Researcher: The target is the AraC effector-binding domain-containing protein from Kosmotoga.

Target sequence: MEPKIVTKPAFKAVGMRYYGKNEKGEIPKLWGEFMNKVSAQGIDEHSLKECYGLMGIMDNEGNFEYIACIPAEKFDGIPENMVKREISQSRYLVFNHVGSLEALHDTFDYIYNKYLPKCEYEVRPNTYHFEFYDERFNDFKEDSEIDIYIPIK

Starting minibinder: SRSLLFLFIFLFIFLSRYIYEMKKSGNVTKKSRKTALDIFSSQFVYYYKLLKEREKKKAIKFLKKKFKEYSDVFSEKDLEEVLEEVKKQ

Predicted structure:
Amino acid sequence: MEPKIVTKPAFKAVGMRYYGKNEKGEIPKLWGEFMNKVSAQGIDEHSLKECYGLMGIMDNEGNFEYIACIPAEKFDGIPENMVKREISQSRYLVFNHVGSLEALHDTFDYIYNKYLPKCEYEVRPNTYHFEFYDERFNDFKEDSEIDIYIPIK
Amino acid sequence: SRSLLFLFIFLFIFLSRYIYEMKKSGNVTKKSRKTALDIFSSQFVYYYKLLKEREKKKAIKFLKKKFKEYSDVFSEKDLEEVLEEVKKQ
Repeated sequence: MEPKIVTKPAFKAVGMRYYGKNEKGEIPKLWGEFMNKVSAQGIDEHSLKECYGLMGIMDNEGNFEYIACIPAEKFDGIPENMVKREISQSRYLVFNHVGSLEALHDTFDYIYNKYLPKCEYEVRPNTYHFEFYDERFNDFKEDSEIDIYIPIK
Repeated sequence: SRSLLFLFIFLFIFLSRYIYEMKKSGNVTKKSRKTALDIFSSQFVYYYKLLKEREKKKAIKFLKKKFKEYSDVFSEKDLEEVLEEVKKQ
């Protein structure tokens, strides 16, 4: 699997934050709650062509931050119980995952255990790595696609 | 197996990055390896006792596979300790 190199301009995202271990499936519930709140804001879900799963680094207790979010311009301000994140312009390694959500961990294992340790690029420290979802994503289809963005210097 | 896969998807996504960052920083110490092992083993033992008996065998195969993939961080003795802990379930 060979990633693409993409320069993505700075962007702002608004969404719902989770911090923990996901032991009770909190992240799938987060996405459901987030989409309900997006709909309640009058945002047409069919106009959503960019959804992000922002992933923070796991700490020494096994806790991590996850933010289910969309571009900030879809909102008029920051809704209650939502957060805003500003992501700086960066180059990215972009990995295309084809398959189920159950297989997603194998793609991340490849990225972190095989590709990044041997690649010529320098990964930016203390940044979100993120999932990018658009109309190609459909967990009911074998050819479902998710892009994974790893910021590099 | 479905519950195991869903629960472990996010663990291994985040754990694989944790181990990568540990190696990149050059801080592969006895303490940092112990921390990674504790995170992995506690989460595995937690999910293991929630599985049906048929799926427990698949979970053990998955555990062994992951310990092989991360053999530069986790030892065979570490694997045996986790296996012993799950047998108490």

Modeller: All structures and outcomes here are computed predictions, untested by experiment.

Researcher: The first candidate makes the binder replacements F14->H and I39->S. F14 rests against target M55, M58, F64 and Y66, and I39 against target M58, E61 and G62. Does the binder become less sticky?

Modeller: Yes, it is predicted to be far less sticky, with no reliable placement. Making two hydrophobic contacts polar probably costs too much. The start remains the reference, our best design so far.

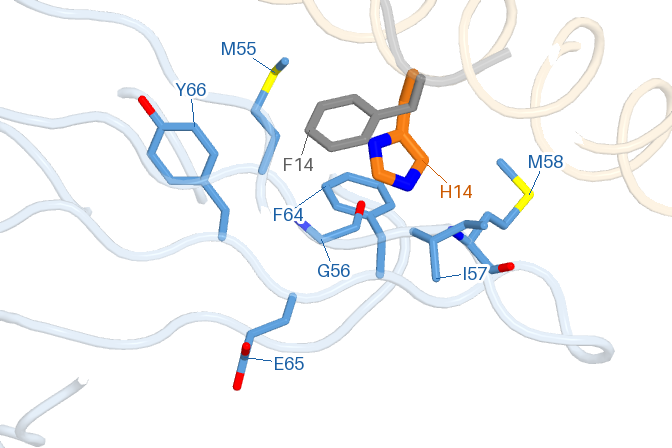
F14->H near target M55, M58, F64 and Y66, with the old side chain gray, the new orange and target residues blue. Each close-up shows one of several predicted models, with close polar atoms joined by dashes; the text counts only contacts that most of the models share.

Researcher: Binder L15 grazes target M58, while R17 hydrogen-bonds to target H129 and the M55 and T127 backbones. Is L15->M with R17->Y harmful or helpful?

Modeller: Very harmful, the predictions say. M15 has no lasting contact, Y17 bonds to the target's G56 backbone instead, and the binder shifts. Tyrosine probably cannot reproduce arginine's several bonds, though neither replacement is isolated.

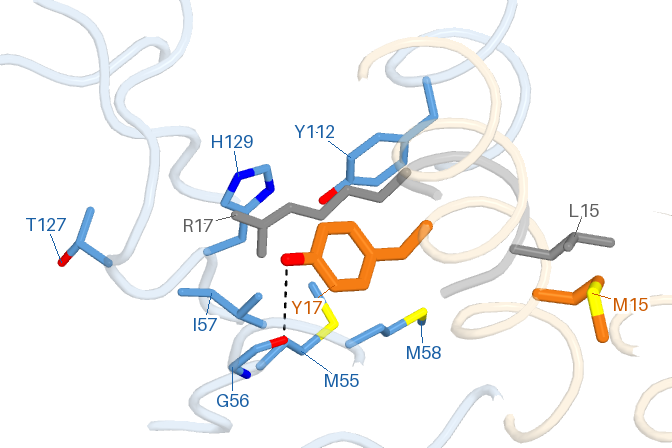
R17->Y and L15->M near target M55, G56, M58 and H129.

Researcher: Next come R17->E and E69->R. Binder E69 bonds through backbone to target N113 and lies near the like-charged D109. Is association less stable?

Modeller: Yes, modelled association is far less stable, and no trustworthy pose emerges. Glutamate cannot donate arginine's hydrogen bonds, which may outweigh any charge relief at position 69.

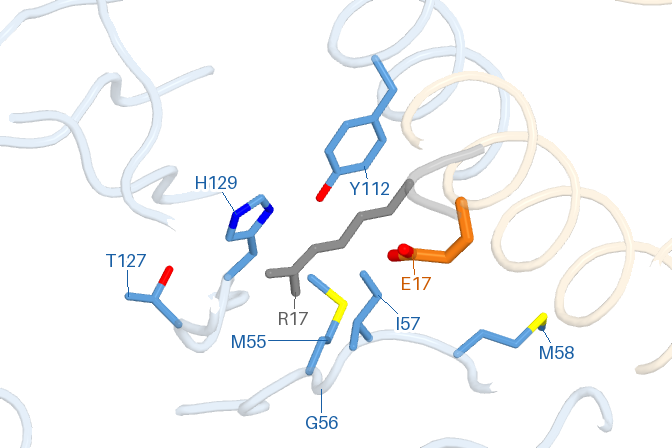
R17->E, overlaid on the reference pose, near target M55, T127 and H129.

Researcher: Binder Y20, on the first helix, lies against target Y112, L116 and P117. Is Y20->M bad news?

Modeller: Yes, for predicted binding. Methionine keeps target Y112 and L116 but may cover this patch less well than a flat ring.

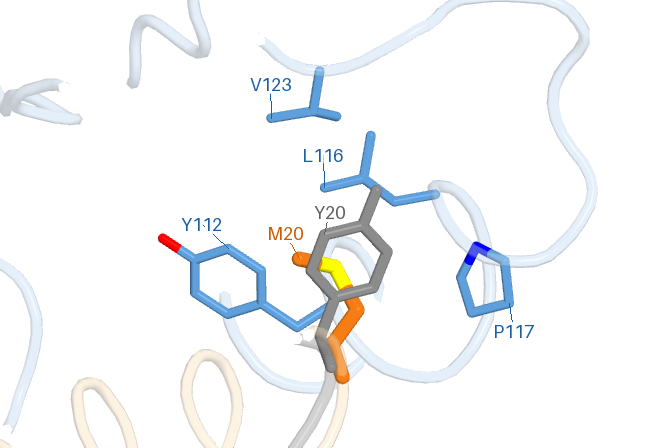
Y20->M near target Y112, L116 and P117.

Researcher: Take Y20->F with F62->L, where the third helix touches target H105. Is the binder less sticky?

Modeller: No, it is predicted to be stickier, and both replacements enter the reference. F20 meets target Y112, L116 and V123, while L62 only brushes H105. A nonpolar ring plausibly suits that greasy patch, but either replacement could be responsible.

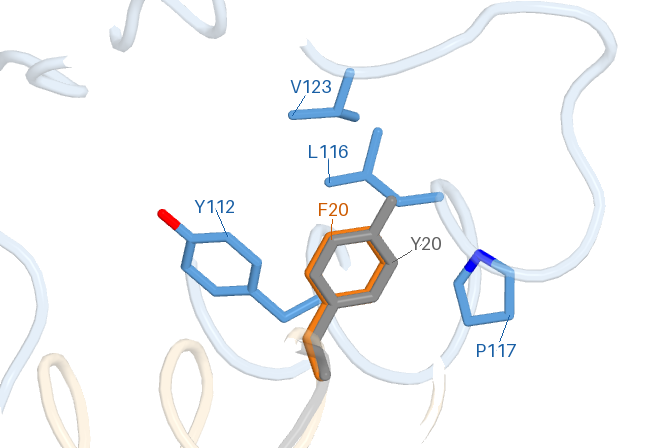
Y20->F near target Y112, L116 and V123.

Researcher: Binder F14 now contacts target M55, M58 and F64. Does F14->P harm or help?

Modeller: It harms computed binding. Proline retains target M58 and F64 but loses M55. It likely fills less space, and it may strain the first helix.

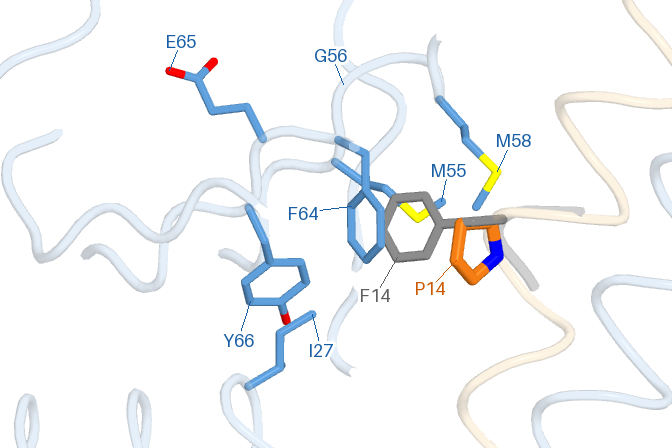
F14->P near target M55, M58 and F64.

Researcher: Binder I9 leans on target E102 and H105, and L50 skims target E23. Do I9->R and L50->F destabilize association?

Modeller: Yes, the prediction is far less stable, without a dependable pose. A long, charged side chain may fit position 9 poorly, but there are no reliable contacts to show this.

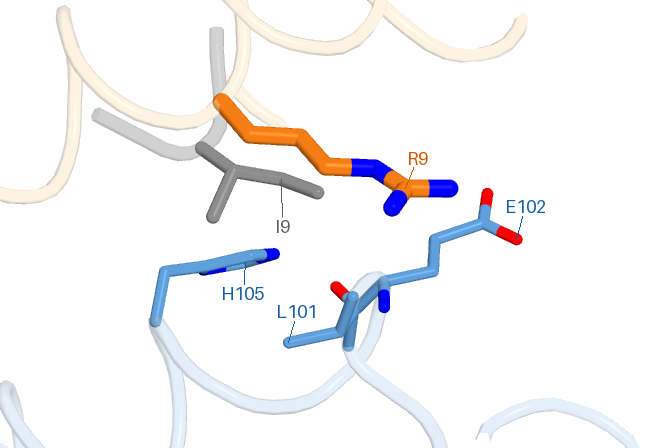
I9->R, overlaid on the reference pose, near target L101, E102 and H105.

Researcher: Besides its hydrogen bonds, binder R17 presses against target I57, Y112 and H129. Is R17->M alone bad news?

Modeller: Yes, very bad for expected binding. Methionine touches target M55, M58 and Y112 but makes none of those bonds. This suggests that the site needs arginine's polar tip as well as its reach.

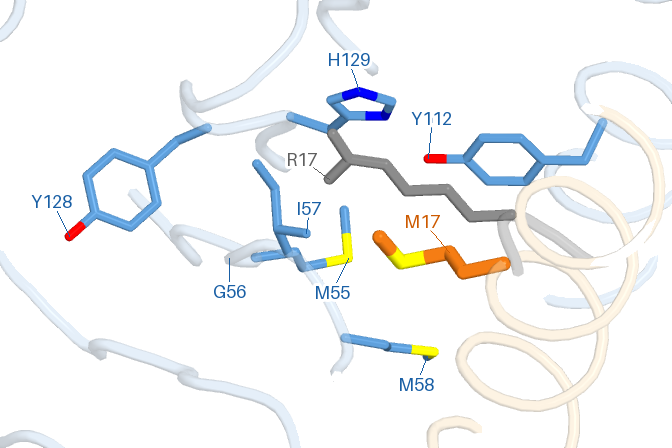
R17->M near target M55, M58, Y112 and H129.

Researcher: F14->S changes the binder ring beside target M55, M58 and F64, and Y46->F changes one beside target E23. Does stickiness drop?

Modeller: Yes, predicted stickiness drops sharply. S14 keeps only target F64, while F46 touches target E23 and K24. Lost packing at position 14 is the likelier cause, consistent with the proline result.

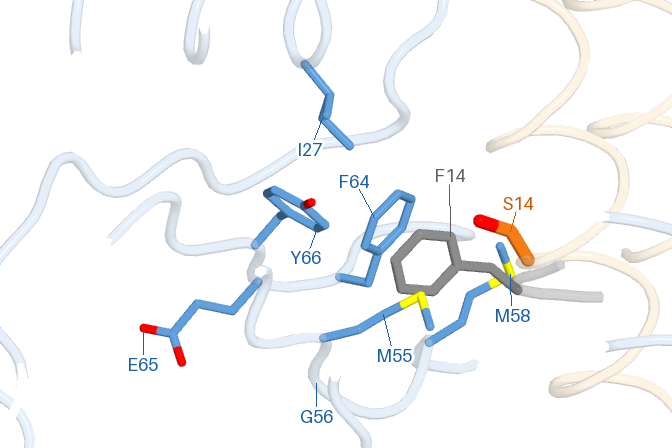
F14->S near target M55, M58 and F64.

Researcher: Binder Q43 touches target K21 and bonds to the G62 backbone. Binder K66 bonds to target H105 and forms a salt bridge with D109. Are Q43->N and K66->E harmful or helpful?

Modeller: Very harmful in the model. The shorter N43 hardly reaches the target, and E66 keeps target H105 but loses the bridge. An acid probably sits badly beside target D109, though both replacements may contribute.

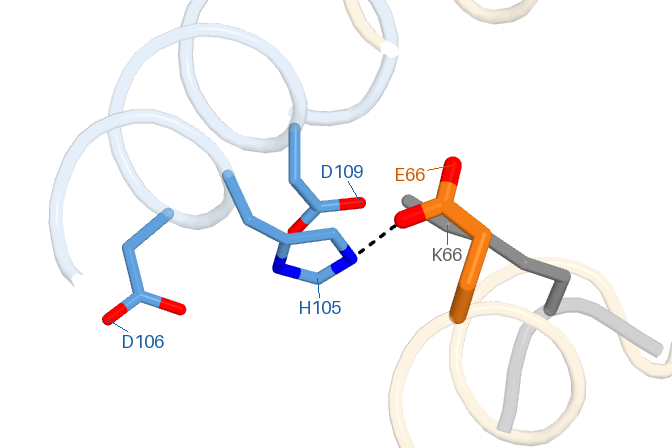
K66->E near target H105, D106 and D109.

Researcher: Binder F10, on the first helix, sits against target I27. Does F10->Y make association less stable?

Modeller: No, predicted association becomes more stable, so Y10 joins the reference. It still touches target I27. The added hydroxyl offers hydrogen bonding, but this candidate's contacts don't explain the gain.

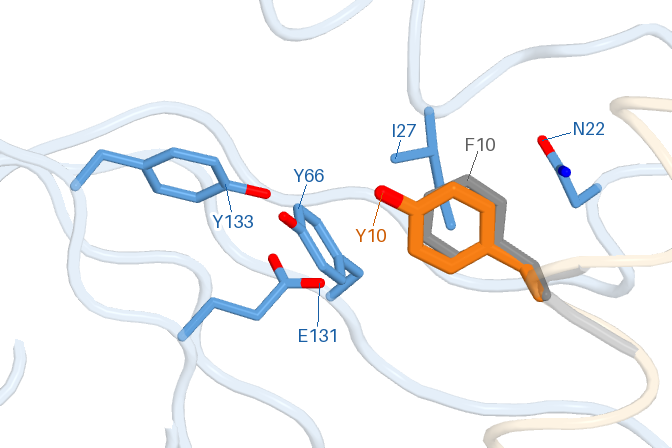
F10->Y near target I27, Y66 and E131.

Researcher: Binder Y47, on the second helix, bonds to the backbones of target K21 and N22 and touches E23. Is Y47->F bad news?

Modeller: No, predicted binding is about the same, and the reference keeps Y47. Phenylalanine loses the bonds but lies against target N22 and E23, so the hydroxyl seems dispensable.

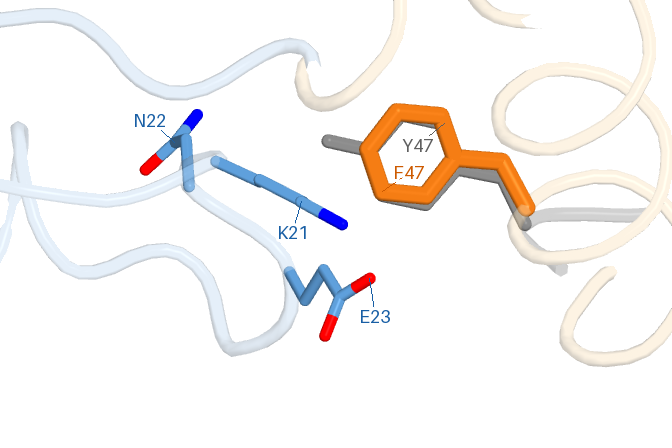
Y47->F near target K21, N22 and E23.

Researcher: Binder L7 skirts the target loop from N22 to G25, and L11 has no persistent contact. With L7->E and L11->G, is the binder less sticky?

Modeller: No, it is computed to be stickier, and the reference takes both. E7 touches target G25 and forms a salt bridge with K29, while G11 brushes target N22. The charge pair or the room left by glycine could help.

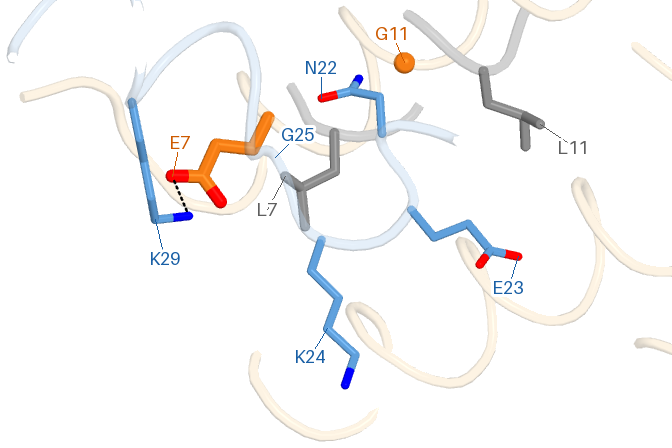
L7->E and L11->G near target N22, G25 and K29.

Researcher: Binder K24 bonds to the target's V123 backbone, and L62 scarcely reaches target H105. Do K24->L and L62->Y harm or help?

Modeller: They harm modelled binding. Y62 settles against target H105, but L24 holds no contact, and binder E69 loses its bonds to target N113 and K114. Those polar losses may outweigh the added packing.

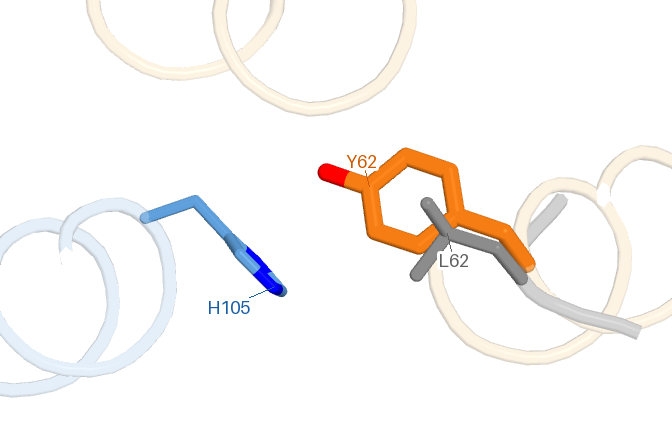
L62->Y near target H105.

Researcher: E7->L changes the binder's partner for target K29, and L62->F its light contact with target H105. Do these reversions destabilize association?

Modeller: No, predicted stability is about the same, so the reference stands. L7 meets target G25 and P28, and F62 meets target H105. The salt bridge appears optional, perhaps because packing compensates.

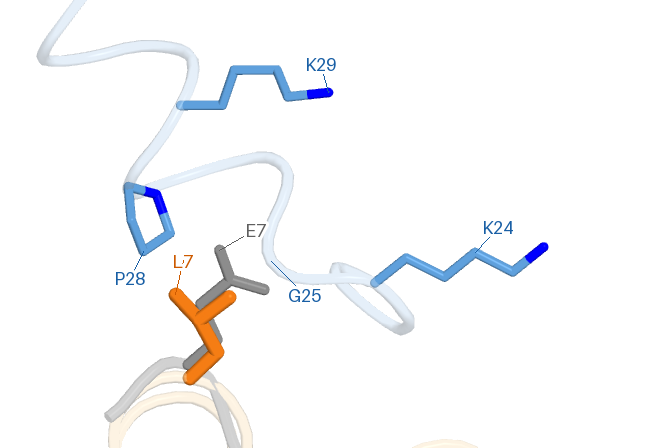
E7->L near target G25, P28 and K29.

Researcher: Binder K66 engages target H105 and D109, while E69 bonds to target N113 and pairs with K114. Is K66->A with E69->K bad news?

Modeller: Yes, expected binding weakens. A66 loses hold of the target, and K69 bridges to target D106 while touching H105 and D109. That new pairing apparently cannot repay the lost bonds.

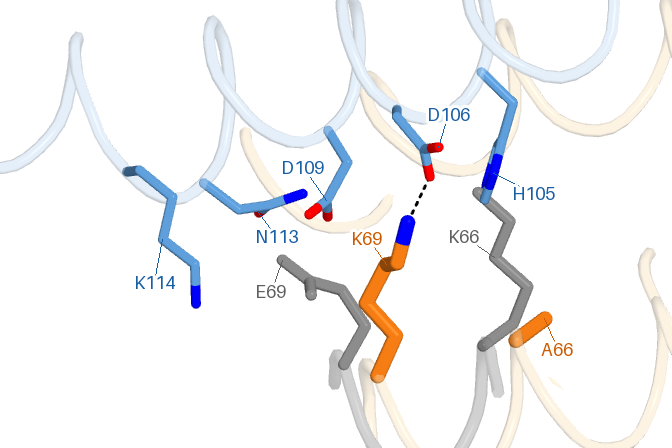
E69->K and K66->A near target H105, D106, D109 and K114.

Researcher: Binder Y18 covers target M58 and G62 and bonds to the N60 backbone, while binder E21 grazes target H129. Do Y18->R and E21->Q reduce stickiness?

Modeller: Yes, greatly, by prediction. R18 bonds to the backbones of target K21 and G62, and Q21 to that of M58, so the local contacts don't readily explain it. Losing the ring may matter, as may the lost bridge between binder R2 and target D139.

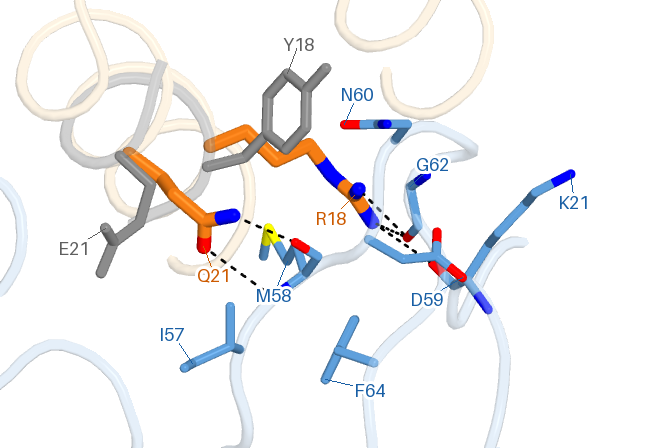
Y18->R and E21->Q near target K21, M58, N60 and G62.

Researcher: Which design is best overall?

Modeller: The reference carrying L7->E, F10->Y, L11->G, Y20->F and F62->L. It is predicted to bind far better than the start, with a confidently modelled interface.

Final sequence: SRSLLFEFIYGFIFLSRYIFEMKKSGNVTKKSRKTALDIFSSQFVYYYKLLKEREKKKAIKLLKKKFKEYSDVFSEKDLEEVLEEVKKQ

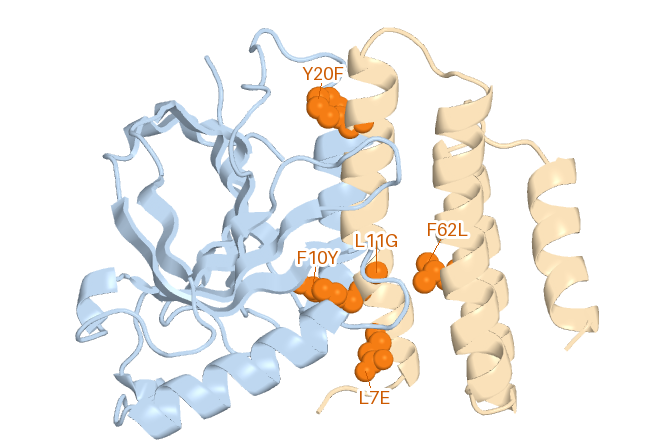
The final complex, with the target pale blue, the binder pale orange and side chains that differ from the start as orange spheres.

Researcher: What does this target want from a binder?

Modeller: The predictions favor a first helix that surrounds R17 with hydrophobic and aromatic side chains. That arginine bonds to the target backbone around M55. Nearby, they favor F14 against target M55, F64 and Y66, tyrosine at 10 against target I27, and an aromatic ring at 20 against target Y112 and L116. Binder I9 and Y18 also look worth keeping, though that evidence comes from paired replacements.

On the third helix, they favor keeping K66 and E69, opposite target D109 and K114. Binder positions 7, 47 and 62 seem more tolerant. They disfavor replacing R17, making position 14 small or polar, and giving up the binder's lysine at 66 or, less certainly, at 24.